The target is 5'(3')-deoxyribonucleotidase.

Target sequence: MRKILAVDVDEVVLSIWPRWLEWLNMVTNKDVEEHEVNMNYSLMEYFPEIDALDFWRQNYLYDTMIPRSDCLNALWDLKEHMDIGFVTYCKAGHFSSKCRFLKRYFPFVKFINATKEKGYTLCDYAIDDRNKHCNQYPNNVIVLKYLTPYTQDVELDREVIEVKNWKEIHRYLKGELYGRN

Starting binder sequence: MSVTIDKENKIITVEGLEELTEEEIEELQEIYEAELKANGWESGRPQFVEILGDDFDLDPYFN

Here is the predicted structure of the unmutated complex.
């Protein structure tokens, strides 16, 4: 049986958090810097005059996005050895755009699970940047925590493997495929 | 294209991405929105957010 890899999308497959901040600055004519909204800050506190979540409701949000180049390289290699799927929470407004983006760059993936309950995804390995999501996976799943500057989350209540980029993910998973198989 | 709903676990699954036509992709928006409303997962404008509640808590910036 091929192993199953469940991959979070936002901030893991693409860099989108800085695009959200850029959009907020643009629509409010402000210049809030990324370091000013460090961990444990609500982005909405810096933009009280608008609904900051409107960024995520844009119908074509992902049409101009590109994946991280190391993610693209890693998943195109790993598809030869693993079944790959995406597990992502989606606002209704951007769903088709996100699916179009994922099809454009990763047409080989087996599924897109749009859910807030990521732990019900059947998988052997999972990648996510949020402790809250990492904690959802059963203990028999190996969780790779994608380190980001935006992790103001609950405490981890399970073992994870910390990764800084897709080169580390790729090396780890290739080692698992050769060492455990 | 296959779009399936697991209401118990609150998962909407899209399969067969490679076979999706541009027409089918454009239709995904309406399918997803209809299923979110039917299941009470609607994460839309503020008035729908009040009804669903948990959708803002799923956004990492509200925890």
């Amino acid at each position: 049986m091929r192993k199953i890899l469940a991959v979070d999308v936002d901030e893991v497959v693409l860099s989108i958090w800085p695009r959200w901040l850029e959009w907020l600055n643009m629509v409010t004519n402000k210049d809030v810097e990324e370091h000013e909204v460090n961990m444990n800050y609500s982005l909405m506190e810096y933009f009280p005059e608008i609904d900051a979540l409107d960024f995520w409701r844009q119908n074509y949000l992902y049409d101009t996005m590109i994946p991280r180049s190391d993610c693209l390289n890693a998943l195109w290699d790993l598809k030869e050895h693993m079944d790959i799927g995406f597990v992502t929470y989606c606002k209704a407004g951007h769903f088709s755009s996100k699916c179009r983006f994922l099809k454009r760059y990763f047409p080989f993936v087996k599924f897109i699970n749009a859910t807030k309950e990521k732990g019900y995804t059947l998988c052997d390995y999972a990648i996510d940047d949020r402790n809250k999501h990492c904690n959802q996976y059963p203990n028999n799943v190996i969780v790779l925590k994608y380190l980001t500057p935006y992790t103001q989350d609950v405490e981890l209540d399970r073992e994870v493997i910390e990764v800084k980029n897709w080169k580390e993910i790729h090396r780890y998973l290739k080692g698992e495929l050769y060492g455990r198989n | 294209m296959s779009v399936t709903i697991d209401k118990e676990n609150k998962i909407i699954t899209v399969e067969g991405l490679e076979e999706l036509t541009e027409e089918e992709i454009e239709e995904l928006q309406e399918i997803y929105e209809a299923e979110l409303k039917a299941n009470g997962w609607e994460s839309g404008r503020p008035q729908f957010v009040e009804i669903l509640g948990d959708d803002f808590d799923l956004d990492p910036y509200f925890n």

All structures and binding changes here are computed predictions, not measurements.

Step 1. Is changing the binder's Glu50 to Asp a gain or a loss for binding?

Result: A predicted gain, and the edit is kept. This loop residue keeps its negative charge on a shorter side chain. Neither version touches the target steadily, so the contacts do not explain the improvement.

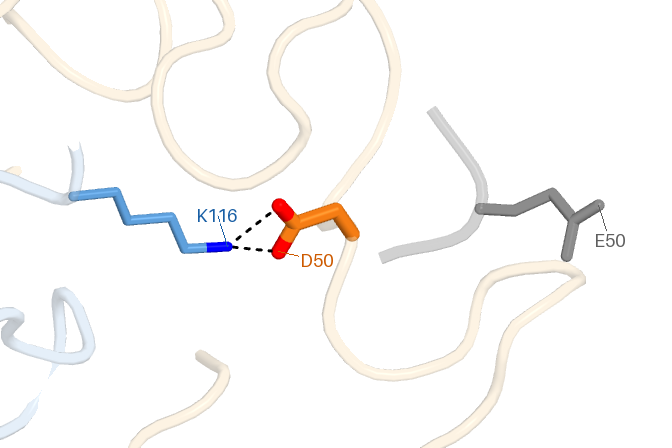
Glu50 to Asp near target Lys116, with the old binder overlaid on the new pose, the old side chain gray, the new one orange and the target blue. Only one of the repeated predictions is pictured each time, with dashes for its possible hydrogen bonds; the text follows the consensus of the predictions, so the two can differ.

Step 2. With Gln29 to Met, Ile51 to Tyr and Leu58 to Phe, does the binder hold on more firmly?

Result: Yes, more firmly in the model, and all three carry forward. In the binder's helix, Met29 gives up glutamine's hydrogen bonds to the backbone of target Ala92 and Phe95, resting against Ser96 with a backbone hydrogen bond. Loop residue 58, previously without a steady partner, now meets target Trp20, Leu43, Met44 and Ala52, while Tyr51 makes no lasting contact. Covering that hydrophobic patch may help, but the binder also shifts, and no edit is tested alone.

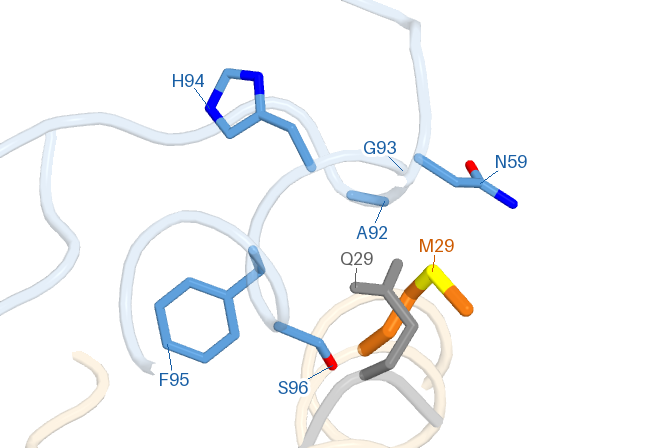
Gln29 to Met among target Ala92, Gly93, Phe95 and Ser96.

Step 3. Tighter or looser binding after Tyr32 to Gln and Glu33 to Trp?

Result: Far looser, by prediction, so both are dropped. In the helix, Tyr32 hydrogen-bonds to the backbone of target Cys90 and lies against Lys91, Ala92, Phe95 and Ala114; binder Glu33 also touches Ala92. The variant cannot be placed reliably. Losing the ring, adding bulk beside it, or both could be responsible.

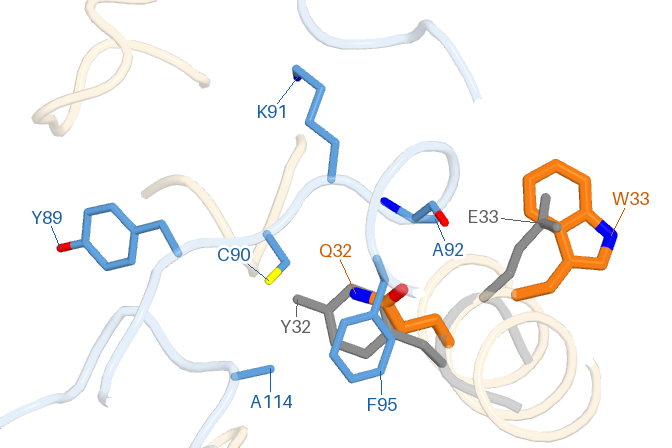
Tyr32 to Gln and Glu33 to Trp beside target Cys90, Ala92 and Phe95.

Step 4. Glu22 to Ser and Phe62 to Tyr: good idea or bad idea for binding?

Result: Bad idea; predicted binding drops, and neither stays. Helix residue 22 loses its salt bridge to target Arg100. In the binder's tail, residue 62 gains a backbone hydrogen bond to target Tyr89 and still touches Lys116, but leaves Lys132 and His133 as the pose moves.

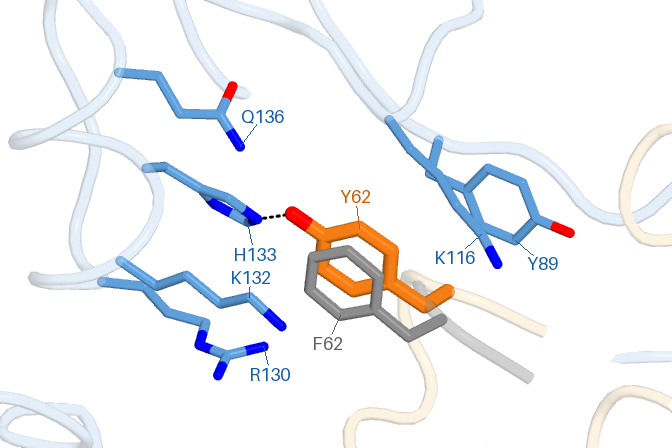
Phe62 to Tyr with target Tyr89, Lys116, Lys132 and His133.

Step 5. Do Asn9 to Gln, Glu35 to Phe and Gln47 to Phe add up to a gain or a loss?

Result: A computed gain, making this the best design so far. Loop residue 9 stays against target Tyr120, helix residue 35 now just grazes target Ala114, and loop residue 47 still has no steady partner. The benefit may be indirect: the binder resettles, adding contacts with target Ala114, Tyr60 and Tyr89 while losing a salt bridge to Lys132.

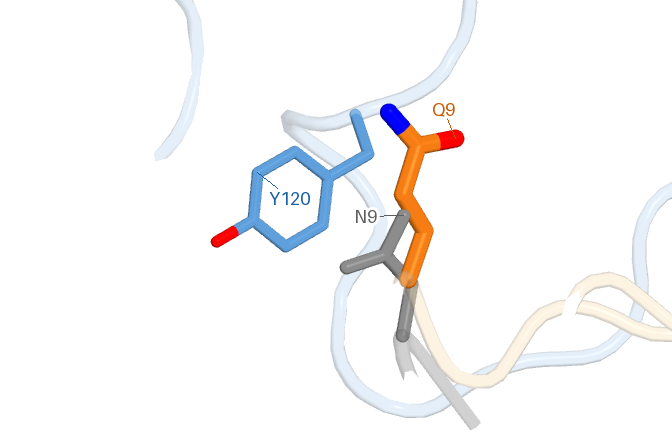
Asn9 to Gln beside target Tyr120.

Step 6. Does the binder grip more firmly with Lys10 to Leu and Tyr51 to Arg?

Result: No, the predicted grip is much weaker, and both are discarded. Strand residue 10 keeps its backbone hydrogen bond to target Thr115, and residue 51 has no steady contact either way. The binder moves, however, and its Ile12, Met29 and Trp41 lose packing against target Ala114, Ser96 and Thr115, respectively, which may account for the drop.

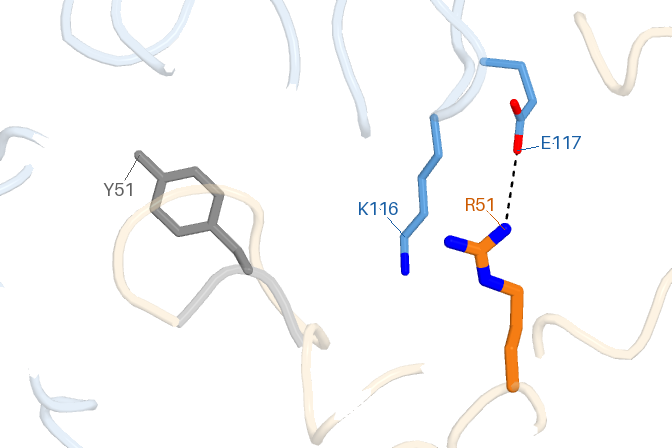
Tyr51 to Arg near target Lys116 and Glu117, with the old binder overlaid on the new pose.

Step 7. Tighter or looser after Glu22 to Asp?

Result: Neither, really, in the prediction, so Glu22 stays. The shorter acid loses the salt bridge to target Arg100, while a shift brings binder Met29 against target Ala92 and binder Tyr51 against target Trp56. Either the bridge matters little or the new contacts make up for it.

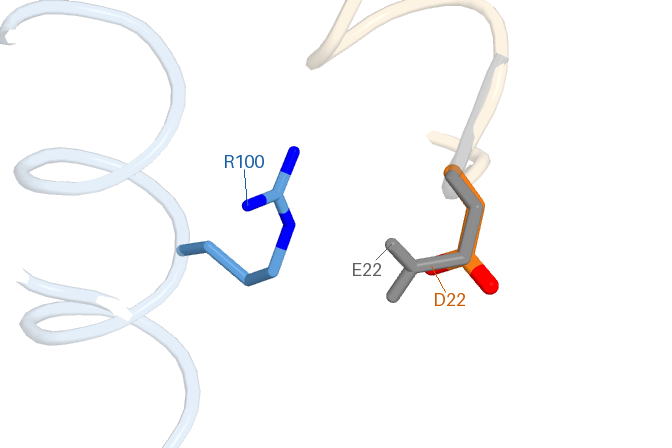
Glu22 to Asp beside target Arg100.

Step 8. Ile25 to Met, Pro46 to Val and Asp54 to Glu: good idea or bad?

Result: Bad idea; modelled binding falls sharply, no dependable pose emerges, and the edits are dropped. Helix residue Ile25 sits against target Ser96 and Arg100, whereas loop residue Asp54 only brushes target Gln152 and binder Pro46 has no steady contact. Disturbed helix packing or the loss of proline's stiffness could be the cause.

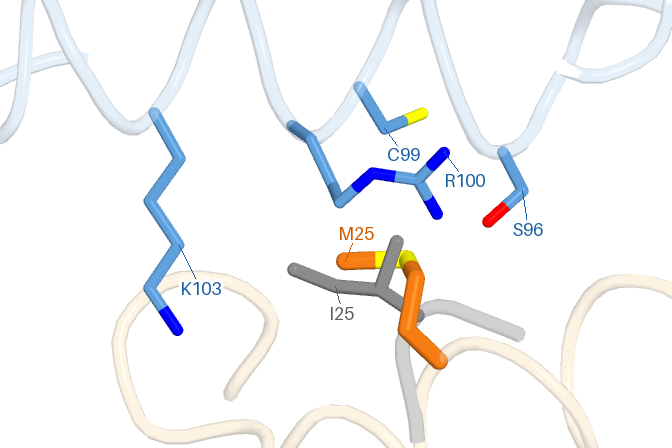
Ile25 to Met among target Ser96, Cys99, Arg100 and Lys103.

Step 9. Are Gln9 to Phe, Leu28 to Arg and Phe48 to Leu a gain or a loss?

Result: A large predicted loss, with the binder's position uncertain; none is kept. Helix residue Leu28 lies on target Phe95 and Cys99, a nonpolar surface probably ill suited to arginine's charge. Replacing Gln9, which touches target Tyr120, or Phe48, a loop residue without steady target contact, may also contribute.

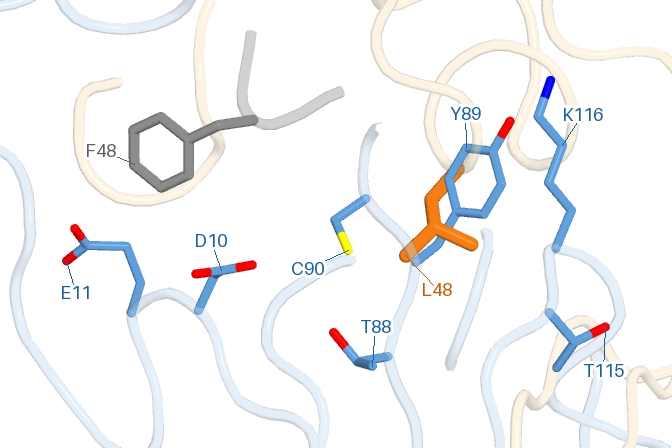
Phe48 to Leu near target Tyr89, Thr115 and Lys116, with the variant overlaid on the earlier pose.

Step 10. With Leu52 to Glu and Asp54 to Ala, is the hold firmer?

Result: Yes, it is predicted to be firmer, and both loop edits join the best design so far. Residue 52 gains a faint contact with target Arg57, and residue 54 loses its faint contact with target Gln152. As the pose changes, binder Tyr61 settles against target Trp17, Met39 and Asn40, which may matter more than either edited side chain's own contacts.

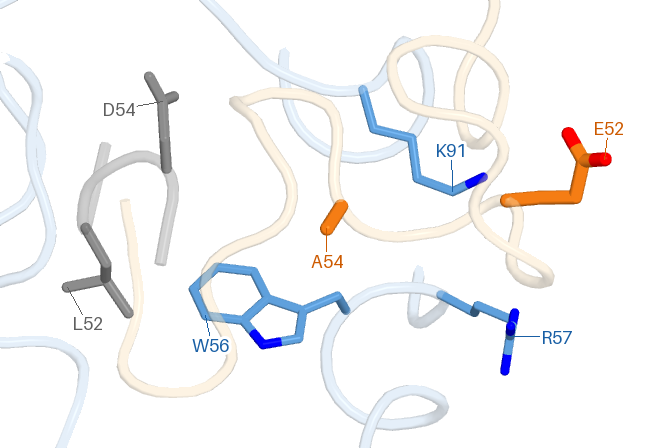
Leu52 to Glu and Asp54 to Ala near target Trp56, Arg57 and Lys91, with the old binder overlaid on the new pose.

Step 11. Tighter or looser after Gln9 to Glu, Tyr51 to Ile and Glu52 to Leu?

Result: Much looser in the model, with no trustworthy pose, so the edits are set aside. They put a charge where the binder meets target Tyr120 and remove a ring and an acid beside target Arg57. Both kinds of side chain suit arginine, so their removal is a plausible cause.

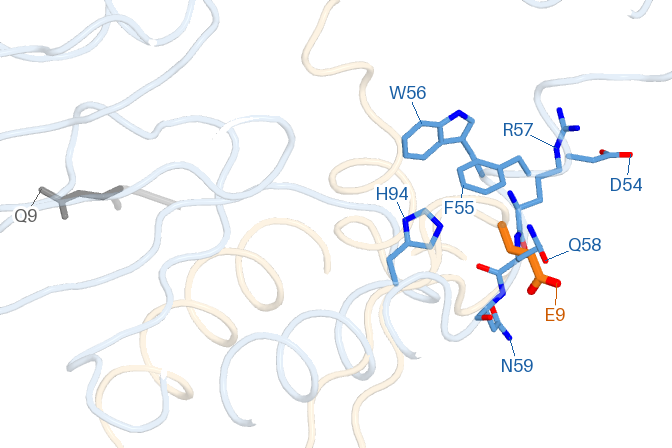
Gln9 to Glu near target Trp56, Arg57 and Gln58, with the variant overlaid on the earlier pose.

Step 12. Lys10 to Trp: good idea or bad idea?

Result: Bad idea; expected binding drops steeply, and Lys10 stays. Its hydrogen bond to target Thr115 uses the backbone, which tryptophan also has, yet the variant finds no convincing placement. The contacts leave this unexplained.

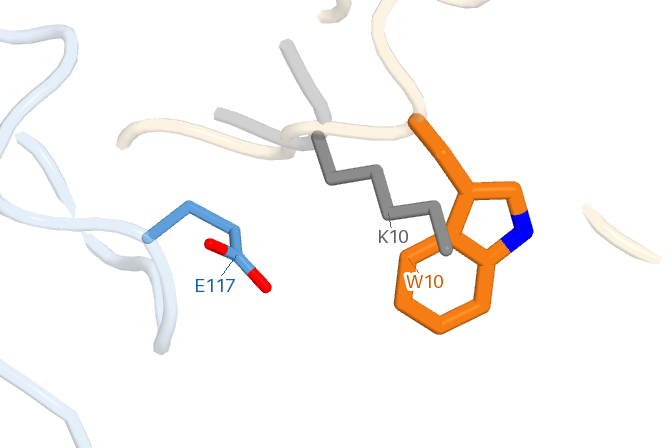
Lys10 to Trp near target Glu117, with the variant overlaid on the earlier pose.

Step 13. Is Leu28 to Phe a gain or a loss?

Result: A large computed loss, without a reliable pose, so Leu28 remains. Phenylalanine is hydrophobic too, but may not fit where leucine meets target Phe95 and Cys99. A limit on size or shape would also agree with the result for arginine in step 9.

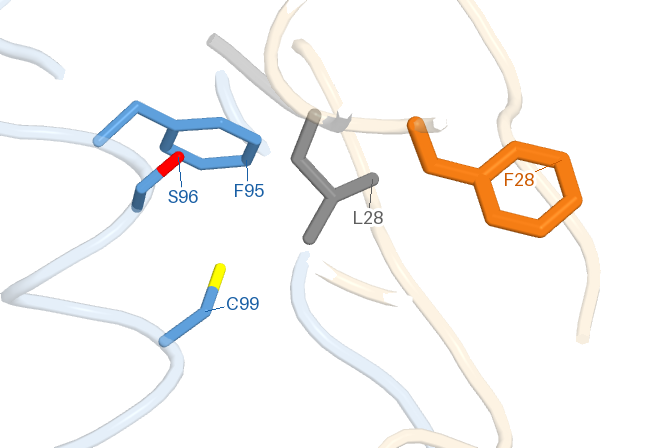
Leu28 to Phe near target Phe95, Ser96 and Cys99, with the variant overlaid on the earlier pose.

Step 14. Do Leu17 to Arg, Met29 to Phe and Phe62 to Leu give a firmer hold?

Result: No, a far weaker one is predicted, the pose is unresolved, and none carries forward. Three contact patches change together: binder loop residue Leu17 meets target Leu102, Lys103 and Ile112; binder Met29 meets target Tyr60, Gly93 and Ser96; and binder Phe62 by now meets target Asp10, Glu11, Ile16 and Trp56. Their effects cannot be separated.

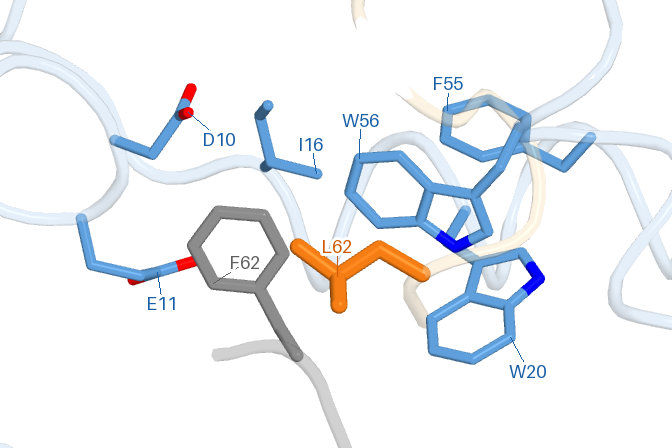
Phe62 to Leu near target Asp10, Glu11, Ile16 and Trp56, with the variant overlaid on the earlier pose.

Step 15. Tighter or looser after Glu33 to Trp and Asp50 to Tyr?

Result: Far looser, as modelled, with no clear placement; both are dropped. Glu33 touches target Ala92, while binder Asp50 lacks a steady partner. Tryptophan may crowd the surface here and in step 3, but it is never tested alone, and step 1 suggests that position 50 matters too.

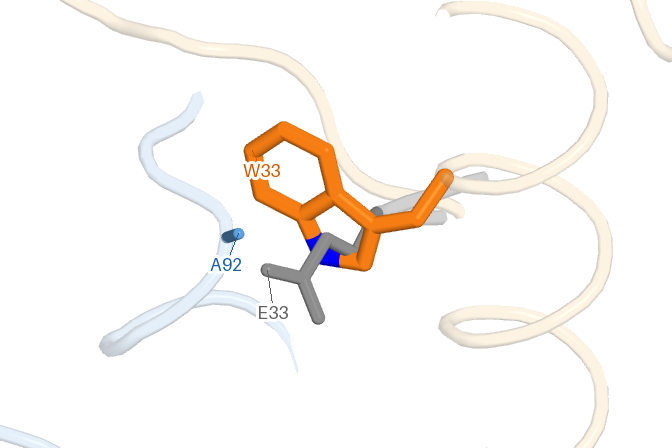
Glu33 to Trp beside target Ala92.

Step 16. Glu52 to Asp and Asp55 to Asn: good idea or bad?

Result: Bad idea; predicted binding falls heavily, the pose becomes uncertain, and neither is kept. One edit shortens the acid that grazes target Arg57, and the other neutralizes the loop acid against target Tyr89. These modest contacts do not readily explain so large a loss.

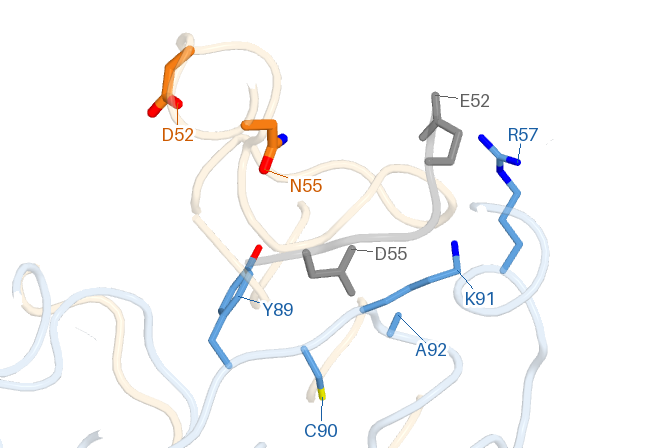
Glu52 to Asp and Asp55 to Asn near target Arg57 and Tyr89, with the variant overlaid on the earlier pose.

The best design overall combines steps 1, 2, 5 and 10 and is predicted to bind far better than the start, with a confidently modelled interface.

Final binder sequence: MSVTIDKEQKIITVEGLEELTEEEIEELMEIYEAFLKANGWESGRPFFVDYEGADFDFDPYFN

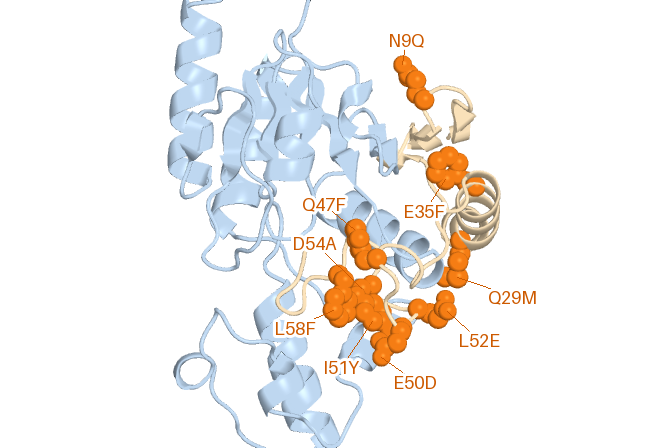
The final complex, with the target pale blue, the binder pale orange and side chains that differ from the start as orange spheres.

The predictions favor a binder whose strand pairs backbone to backbone, through Ile12 and Val14, with target Ala114 and Ile112, flanked by the binder's Lys10 and hydrophobic Leu17. The helix covers the target surface from Cys90 to Arg100 with nonpolar Ile25, Leu28 and Met29, plus Tyr32, which supplies both a ring and a hydrogen bond. In the binder's loops, aromatic Trp41, Tyr51, Tyr61 and Phe62 provide packing, while acidic Asp57 and Asp59 pair with target Lys132 and Arg130. The salt bridge from binder Glu22 appears replaceable.

The predictions argue most clearly against tryptophan at binder position 10 and phenylalanine at 28. On the weaker evidence of combined edits, they also disfavor arginine at 17 or 28, losing the ring at 32, tryptophan at 33, and altering the acids at 52 and 55.